# Reading a nanobody interface with a MerR family regulator

The target is a MerR family transcriptional regulator from Bacteroidota, possibly just one domain of the protein.

Target sequence: MRDRVLVSVNEIMIHHQLDDTFINQVENYQLVSFVIKNSQKFIIADEMPRMEKIIRLHYDLDINMEGIEVIKNMLDRMEALQDEVRKLQNRLNIYE

Starting nanobody (VHH): QVKLQESGGGLVQPGESLTLSCAVSVRGFSIYSMGWYRQAPGKQREMVASIYESGLTLYLDSVKGRFTVSRDNTKNTVKLQMNSLKPEDTAIYYCNALVEDDDEYDDYWGQGTQVTVSS

The predicted pose of the binder on its target:
Amino acid sequence: MRDRVLVSVNEIMIHHQLDDTFINQVENYQLVSFVIKNSQKFIIADEMPRMEKIIRLHYDLDINMEGIEVIKNMLDRMEALQDEVRKLQNRLNIYE
Amino acid sequence: QVKLQESGGGLVQPGESLTLSCAVSVRGFSIYSMGWYRQAPGKQREMVASIYESGLTLYLDSVKGRFTVSRDNTKNTVKLQMNSLKPEDTAIYYCNALVEDDDEYDDYWGQGTQVTVSS
């Protein structure tokens, strides 16, 4: 139903007052996926919540990129556990 | 529970304006983004305009400069000001909200409102 929507990295940088160093670090640590189109960088809109969370962690909470990578990994593990719980609950409903 | 209520659609002549409005009822959850999608007969649903909690906006290229999206975070209301309407803007317009619950994000949709621009 929903098409792939792209958000310009340049517009994100202007809106949030980010510099190239921060963007390069986000890319270098693979915290979000970037798409190149017409020689410009974009982010898939589905990644915007993660991107804006990273911005807040770094600029509002003064967490360095290494700390943000740890936080990302912990959140990814939590999501995987939540998915496993849902799968186990579904299997219990089958036997009930 | 999340509920979306749309208003403002109708029949207009080319060059006229319409304002769409959508109220999002949500309790205990944050709304990350609000926006508008549209679907014309025989076409896929496409994003028209979105506005994030941060105020960042996105627009479909063909509506840039003619449409303006805005949100009121205290009332959880999103509006789409549609100026200089063209027959190709004819579609069902759907309100959309991306709601955050414990780092999980889900899309919610209104029932749609018809916008018809006569040719």
């Amino acid at each position: 139903m929903r098409d792939r929507v792209l958000v310009s990295v340049n517009e994100i940088m202007i809106h949030h007052q980010l510099d190239d160093t921060f963007i390069n670090q986000v890319e270098n640590y693979q915290l979000v996926s970037f798409v190149i189109k017409n020689s410009q960088k974009f982010i898939i809109a589905d990644e915007m919540p993660r991107m804006e969370k990273i911005i807040r962690l770094h600029y509002d909470l003064d967490i360095n990129m290494e700390g943000i990578e740890v936080i990302k990994n912990m959140l990814d593990r939590m999501e995987a556990l939540q998915d496993e719980v849902r799968k186990l609950q579904n299997r219990l409903n089958i036997y009930e | 529970q999340v509920k979306l209520q749309e208003s403002g659609g109708g029949l207009v002549q080319p060059g006229e304006s319409l304002t769409l409005s959508c109220a999002v009822s949500v309790r205990g959850f944050s709304i990350y983004s609000m926006g508008w999608y549209r679907q014309a007969p025989g076409k896929q649903r496409e994003m028209v305009a979105s506005i994030y909690e941060s105020g960042l906006t996105l627009y479909l290229d063909s509506v840039k400069g003619r449409f303006t999206v805005s949100r009121d975070n205290t009332k959880n209301t999103v509006k789409l000001q549609m100026n200089s309407l063209k027959p190709e803007d004819t579609a069902i317009y759907y309100c959309n909200a991306l709601v955050e619950d414990d780092d999980e994000y889900d899309d919610y949709w209104g029932q749609g409102t018809q916008v018809t621009v006569s040719s």

Both chains are numbered sequentially, without an antibody numbering scheme. The site combines a target strand bearing V5 and V7 with helical surfaces around H15, M48 to K53, and L75 to R86. The nanobody meets it mainly through its three binding loops, CDR1, CDR2 and CDR3.

All structures and outcomes here come from computed predictions of the interface, not from measurements of binding. Each mutant is built on the current lead, initially the starting nanobody, and compared with it. Replacements always refer to the binder.

## 1. S54D

What happens when CDR2's S54 becomes aspartate?

The modelled interface deteriorates sharply, and no reliable pose emerges. Serine hydrogen-bonds to target E52 and, through a backbone bond, to H15. Aspartate probably brings a repelling negative charge too near E52.

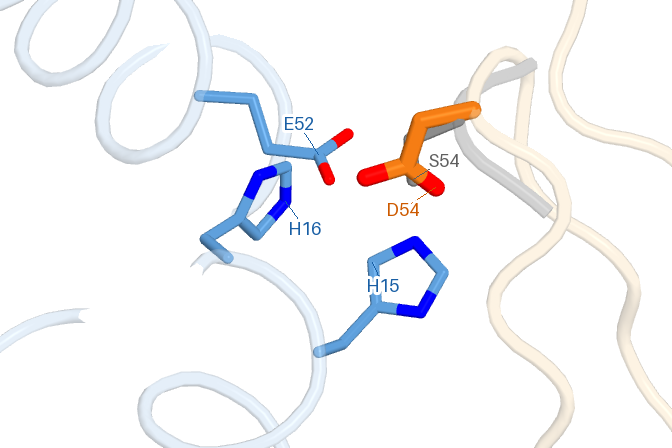
S54D overlaid on the earlier pose near target H15, H16 and E52, with the old side chain gray, the new one orange and target residues blue. In every panel, a dashed line is a polar contact in that particular model; the text follows the consensus of the predictions, so the two can differ.

## 2. S33A and D103V

How does the design fare with S33A in CDR1 and D103V in CDR3?

The modelled interface improves, making this mutant the current lead. Position 103 trades a salt bridge to target K53 for packing against M78 and E79, a plausible fit for nonpolar valine. Position 33 has no lasting contact in either form, though its contribution cannot be excluded.

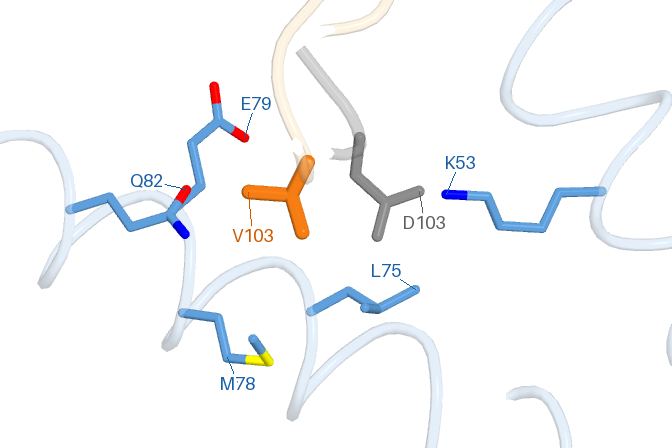
D103V among target K53, L75, M78, E79 and Q82.

## 3. S54N and E104Q

What follows from two amides, S54N in CDR2 and E104Q in CDR3?

A steep deterioration follows, with no dependable model of the complex. Asparagine is bulkier than the serine that bonds to target H15 and E52, and neutral glutamine cannot keep glutamate's salt bridge to target R86. Either could be responsible.

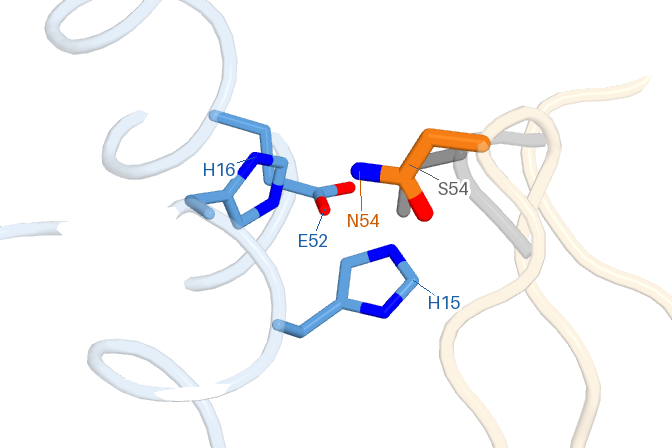
S54N overlaid on the earlier pose beside target H15, H16 and E52.

## 4. G55D, L56V and L58V

What do G55D, L56V and L58V do together in CDR2?

They cause the modelled interface to deteriorate severely, leaving the pose uncertain. In the current lead, G55 grazes target H15, L56 packs against H15, and L58 rests on V7. Valines may be too short for those contacts, while aspartate may restrict a loop that needs glycine's flexibility.

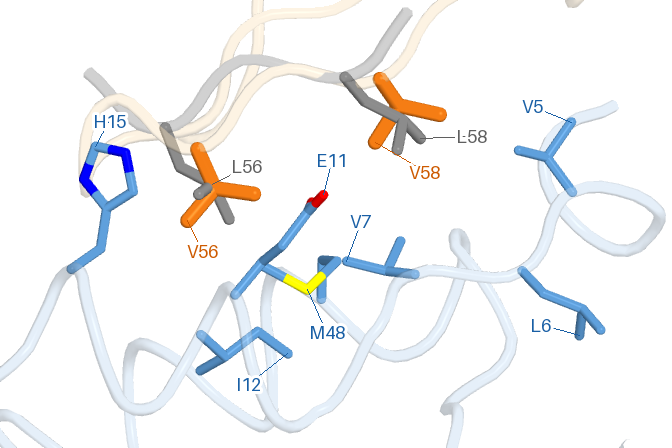
L56V and L58V with the target's V5 to V7 strand, E11, I12, H15 and M48.

## 5. E104Y and Y105F

How does CDR3 respond to E104Y with Y105F?

The modelled interface deteriorates greatly. Position 104 loses its salt bridge to target R86 and only brushes Q82. Position 105 stops packing on target P49 and just grazes K53. Neither new ring appears to find a surface that repays the losses.

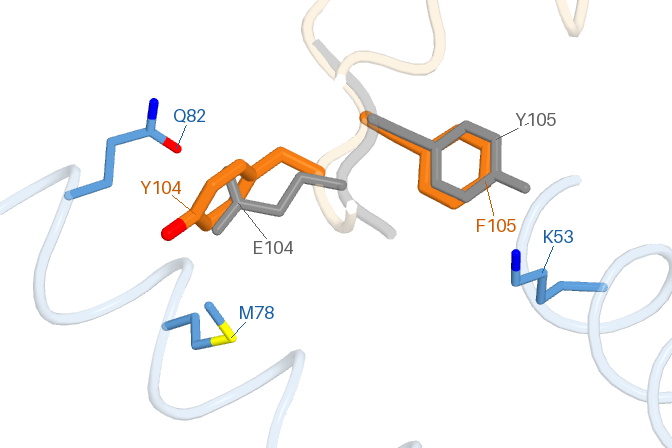
E104Y and Y105F near target K53, M78 and Q82, with the old binder overlaid on the new pose.

## 6. E104R

What does reversing a CDR3 charge with E104R do?

It improves the modelled interface and becomes the current lead. Glutamate bridged to target R86 but sat near the similarly charged D83. Arginine bridges to D83, packs along E79, Q82 and R86, and makes a backbone hydrogen bond with Q82.

Binder D101 now pairs with R86, perhaps offsetting its repulsion of the new arginine. Binder D101 and V103 also gain backbone bonds with Q82, while D102 loses its hydrogen bond there.

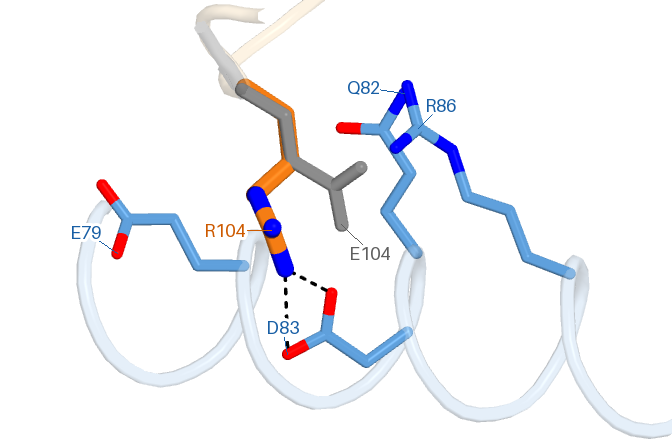
E104R beside target E79, Q82, D83 and R86.

## 7. L56F, L58Y and D102F

What comes of adding rings through L56F and L58Y in CDR2 and D102F in CDR3?

The modelled interface improves, and the current lead takes on all three. F56 keeps leucine's contacts with target H15 and spreads over V7, E11, I12 and M48. Y58 packs on target V5 instead of V7. F102 lies against target M78 and Q82, where aspartate only skimmed Q82.

Framework K64 also gains a salt bridge to target E11. Broader nonpolar packing is a likely explanation, but the credit cannot be divided.

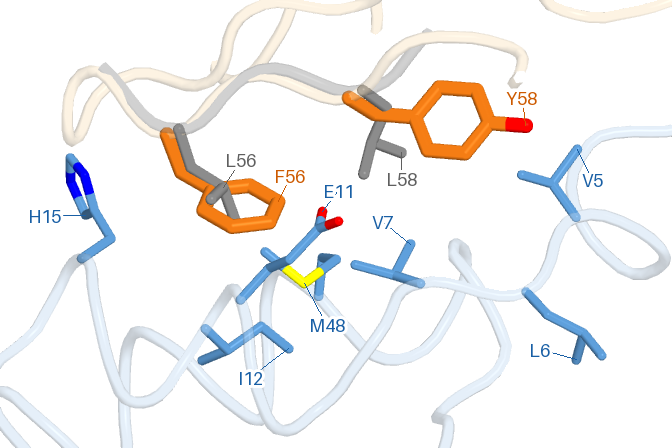
L56F and L58Y with the target's V5 to V7 strand, E11, I12, H15 and M48.

## 8. S50Q and D101Y

Where do S50Q in CDR2 and D101Y in CDR3 take the design?

The modelled interface deteriorates. Tyrosine retains the backbone bond with target Q82 but cannot form aspartate's salt bridge to R86, which may be the main cost. Binder position 50 makes no persistent contact either way. Elsewhere, binder Y58 gains hydrogen bonds to the target's backbone, but D107 loses its bridge to target R2.

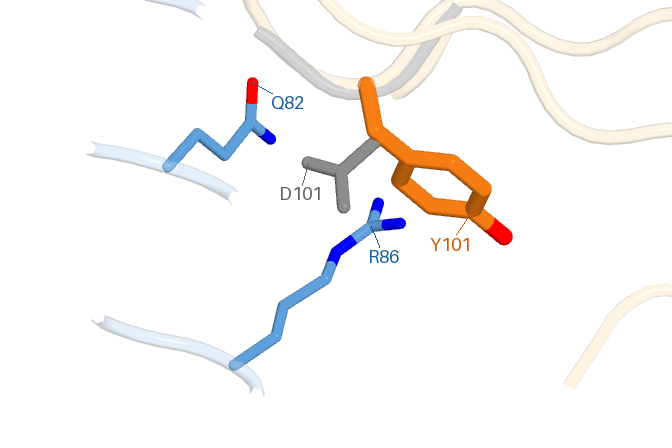
D101Y next to target Q82 and R86.

## 9. Y58L and V103D

What if Y58L in CDR2 and V103D in CDR3 restore two starting residues?

The result is a deterioration of the modelled interface. Leucine shifts the packing from target V5 to V7. Aspartate bridges to target R50 and K53, but gives up valine's contacts with M78 and Q82 and brings its charge near E79. Binder R104 also loses the salt bridge it makes to E79 in the current lead. New charge pairs need not outweigh what they displace.

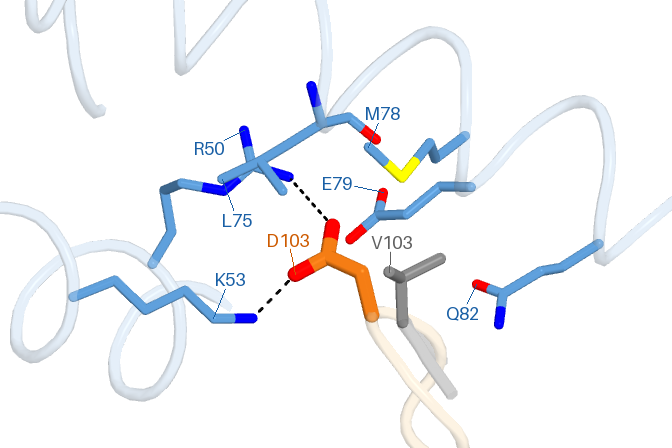
V103D among target R50, K53, L75, M78, E79 and Q82.

## 10. F56Y and Y105S

What is the effect of F56Y in CDR2 with Y105S in CDR3?

The modelled interface deteriorates markedly. Y56 gains a hydrogen bond to target E11 but no longer packs on I12 or M48, suggesting that a hydroxyl fits this greasy patch poorly. Serine at 105 hardly reaches target P49, on which tyrosine rested. Binder K64 and D101 lose their salt bridges too.

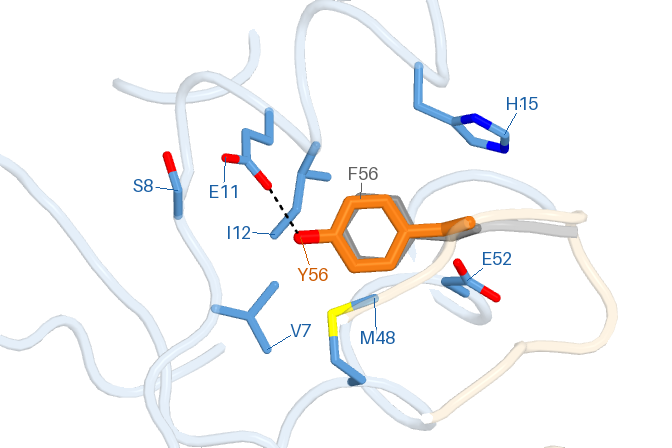
F56Y with target V7, S8, E11, I12, H15, M48 and E52.

## 11. V103L, R104L and D107E

How do V103L, R104L and D107E affect CDR3's fit?

A large deterioration results, and the modelled pose shifts. Both leucines pack on target L75, but the backbone bonds with Q82 disappear, as do arginine's bridges to E79 and D83. E107 fails to keep aspartate's bridge to target R2, and binder Y32 leaves target M48. Nonpolar contact seems a poor substitute for this polar network.

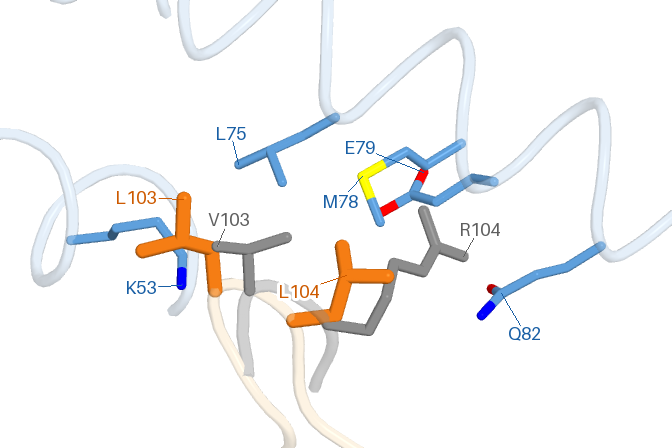
R104L and V103L near target K53, L75, M78, E79 and Q82, with the old binder overlaid on the new pose.

## 12. Y52W, S54R and D106N

What happens with Y52W and S54R in CDR2 plus D106N in CDR3?

The modelled interface deteriorates heavily. Tryptophan packs on target M48, as tyrosine did. R54 reaches a salt bridge with target D60, but loses serine's bond to E52 and approaches the positive target R56. Neutral N106 gives up aspartate's bridge to target R86. The changes at 54 and 106 look the likelier costs.

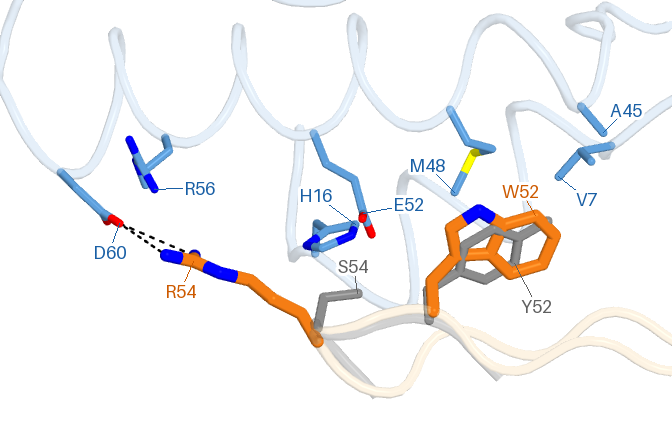
S54R and Y52W with target V7, H16, A45, M48, E52, R56 and D60.

## 13. Y52T, F56L and R104S

What do the smaller side chains of Y52T and F56L in CDR2 and R104S in CDR3 produce?

Here the modelled interface deteriorates. Threonine hydrogen-bonds to target E52 but abandons M48. Leucine holds target I12 and H15 while losing V7, E11 and M48. Serine bonds to target Q82 but lacks arginine's salt bridges. The new hydrogen bonds apparently cannot make up for the lost packing and charge pairing.

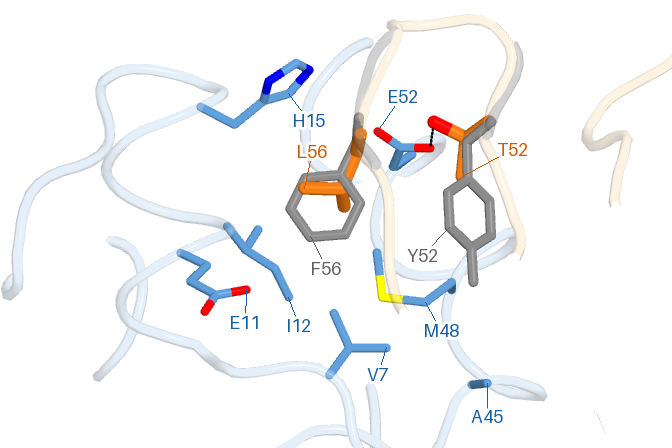
F56L and Y52T with target V7, E11, I12, H15, A45, M48 and E52.

## 14. S54N and F56L

How does CDR2 fare when S54N accompanies F56L?

The modelled interface deteriorates drastically, with no trustworthy pose. Both replaced residues bond to target H15 in the current lead. Mutant 13 still docks with leucine at 56, so suspicion falls on asparagine, although the other replacements differ.

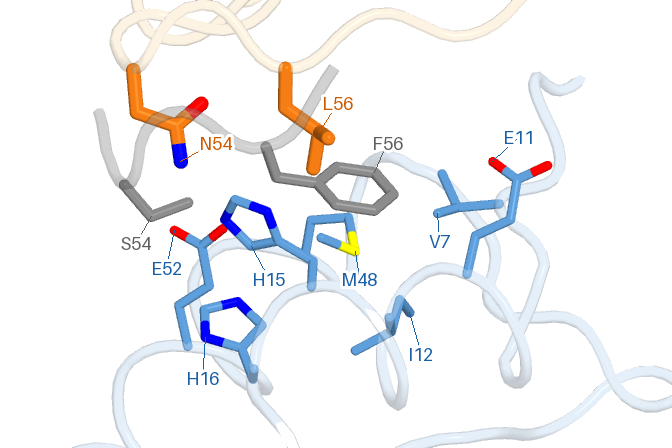
F56L and S54N with target V7, E11, I12, H15, H16, M48 and E52.

## 15. S54N and Y58M

What if S54N is paired with Y58M, also in CDR2?

The deterioration is large, though a pose is predicted. Asparagine hydrogen-bonds to target H16 and E52, and methionine packs on V5, as tyrosine did, and on V7. However, binder positions 54 and 56 both lose their backbone bonds with target H15. The larger side chain at 54 may push the loop out of place.

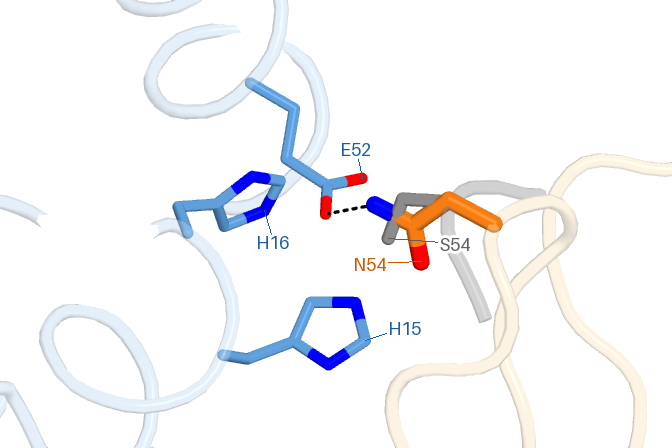
S54N beside target H15, H16 and E52.

## 16. D107Y

What does D107Y do near the end of CDR3?

The modelled interface stays about level, and the current lead is kept. Aspartate's salt bridge to target R2 gives way to packing against R2 and D46, plus a hydrogen bond to D46. The two arrangements appear roughly equivalent.

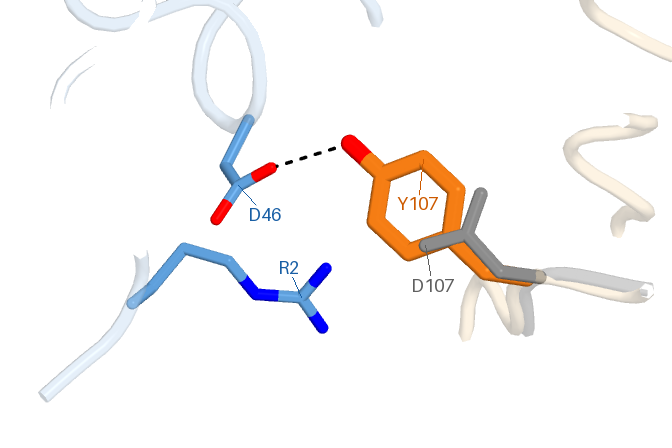
D107Y with target R2 and D46.

## 17. F29L, Y58L and V103D

What results when F29L in CDR1 joins Y58L and V103D?

As in mutant 9, the modelled interface deteriorates. Binder position 29 has no stable contact before or after. Leucine at 58 again moves to target V7, and aspartate at 103 again exchanges M78 and Q82 contacts for bridges to R50 and K53, close to negative E79. The shared pair is the probable cause.

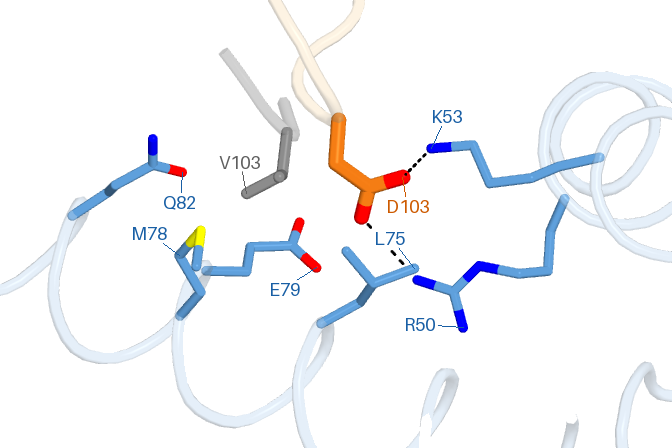
V103D among target R50, K53, L75, M78, E79 and Q82.

## 18. Y32N, Y58H and D106H

How do Y32N in CDR1, Y58H in CDR2 and D106H in CDR3 play out?

Together they make the modelled interface deteriorate. Y32 packed across target M48, P49 and E52, hydrogen-bonding to E52 and the M48 backbone, whereas asparagine keeps only P49. H58 leaves target V5 for V7 and the L6 backbone. Binder H106 and D101 lack the former bridges to target R86. New salt bridges from binder E53 and E100 seemingly fail to compensate.

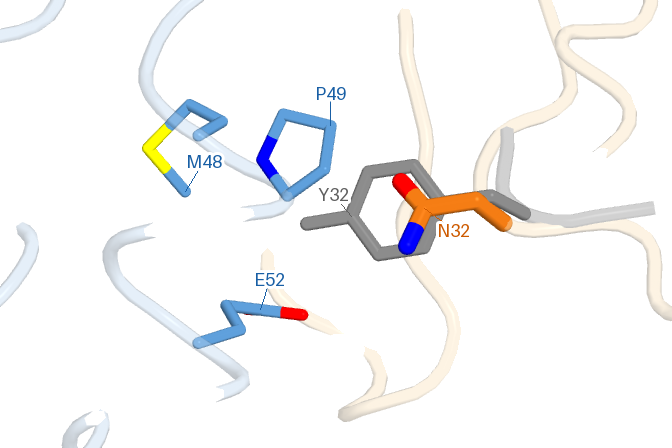
Y32N beside target M48, P49 and E52.

## 19. S54N and R104L

What follows when S54N in CDR2 is combined with R104L in CDR3?

The modelled interface deteriorates sharply, and the binder cannot be placed reliably. Asparagine may disturb serine's fit at target H15 and E52, while leucine cannot pair with E79 or D83. Their separate effects remain unresolved.

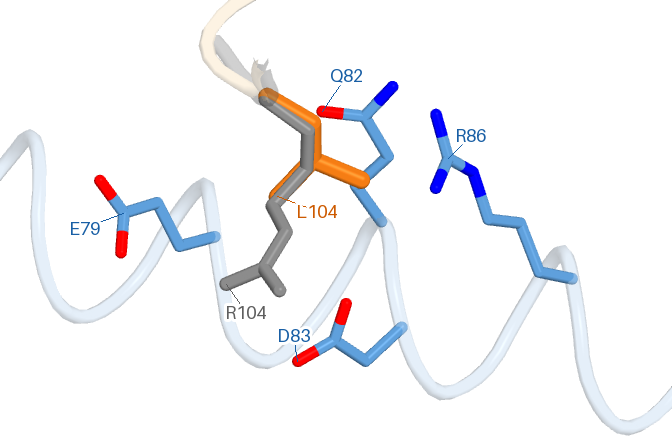
R104L overlaid on the earlier pose near target E79, Q82, D83 and R86.

## What this target wants from a binder

The best design is mutant 7, carrying S33A, L56F, L58Y, D102F, D103V and E104R. Its interface is confidently predicted and greatly improved over the start.

Final sequence: QVKLQESGGGLVQPGESLTLSCAVSVRGFSIYAMGWYRQAPGKQREMVASIYESGFTYYLDSVKGRFTVSRDNTKNTVKLQMNSLKPEDTAIYYCNALVEDFVRYDDYWGQGTQVTVSS

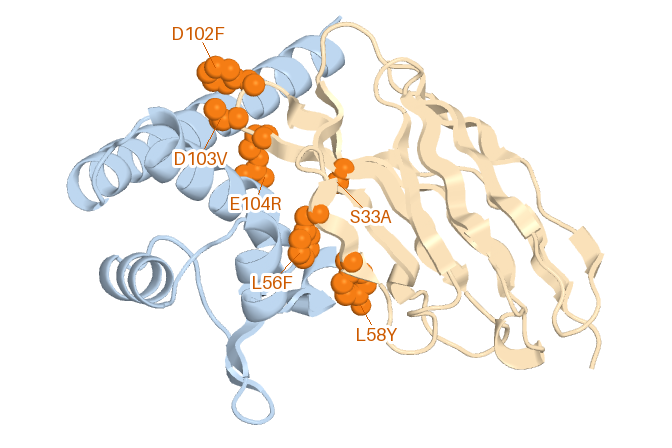
The whole final complex, with the target pale blue, the binder pale orange and side chains differing from the start as orange spheres.

In CDR1 and CDR2, the predictions favor aromatic packing around a small polar anchor. Binder Y32 and Y52 cover target M48, F56 spans the patch around target V7, I12 and H15, and Y58 rests on target V5. Binder S54 bonds to target H15 and E52, and every mutant replacing it deteriorates greatly.

In CDR3, they favor nonpolar F102 and V103 against target M78, and Y105 on target P49. Arginine at 104 suits target E79 and D83, while aspartates at 101 and 106 pair with target R86. Position 107 accepts aspartate or tyrosine.

The predictions argue against a larger or charged residue at 54, shrinking the aromatics, a hydroxyl at 56, a negative charge at 103, and removing the charges at 101, 104 or 106. Most of this rests on combined replacements, with only S54D, E104R and D107Y tested alone.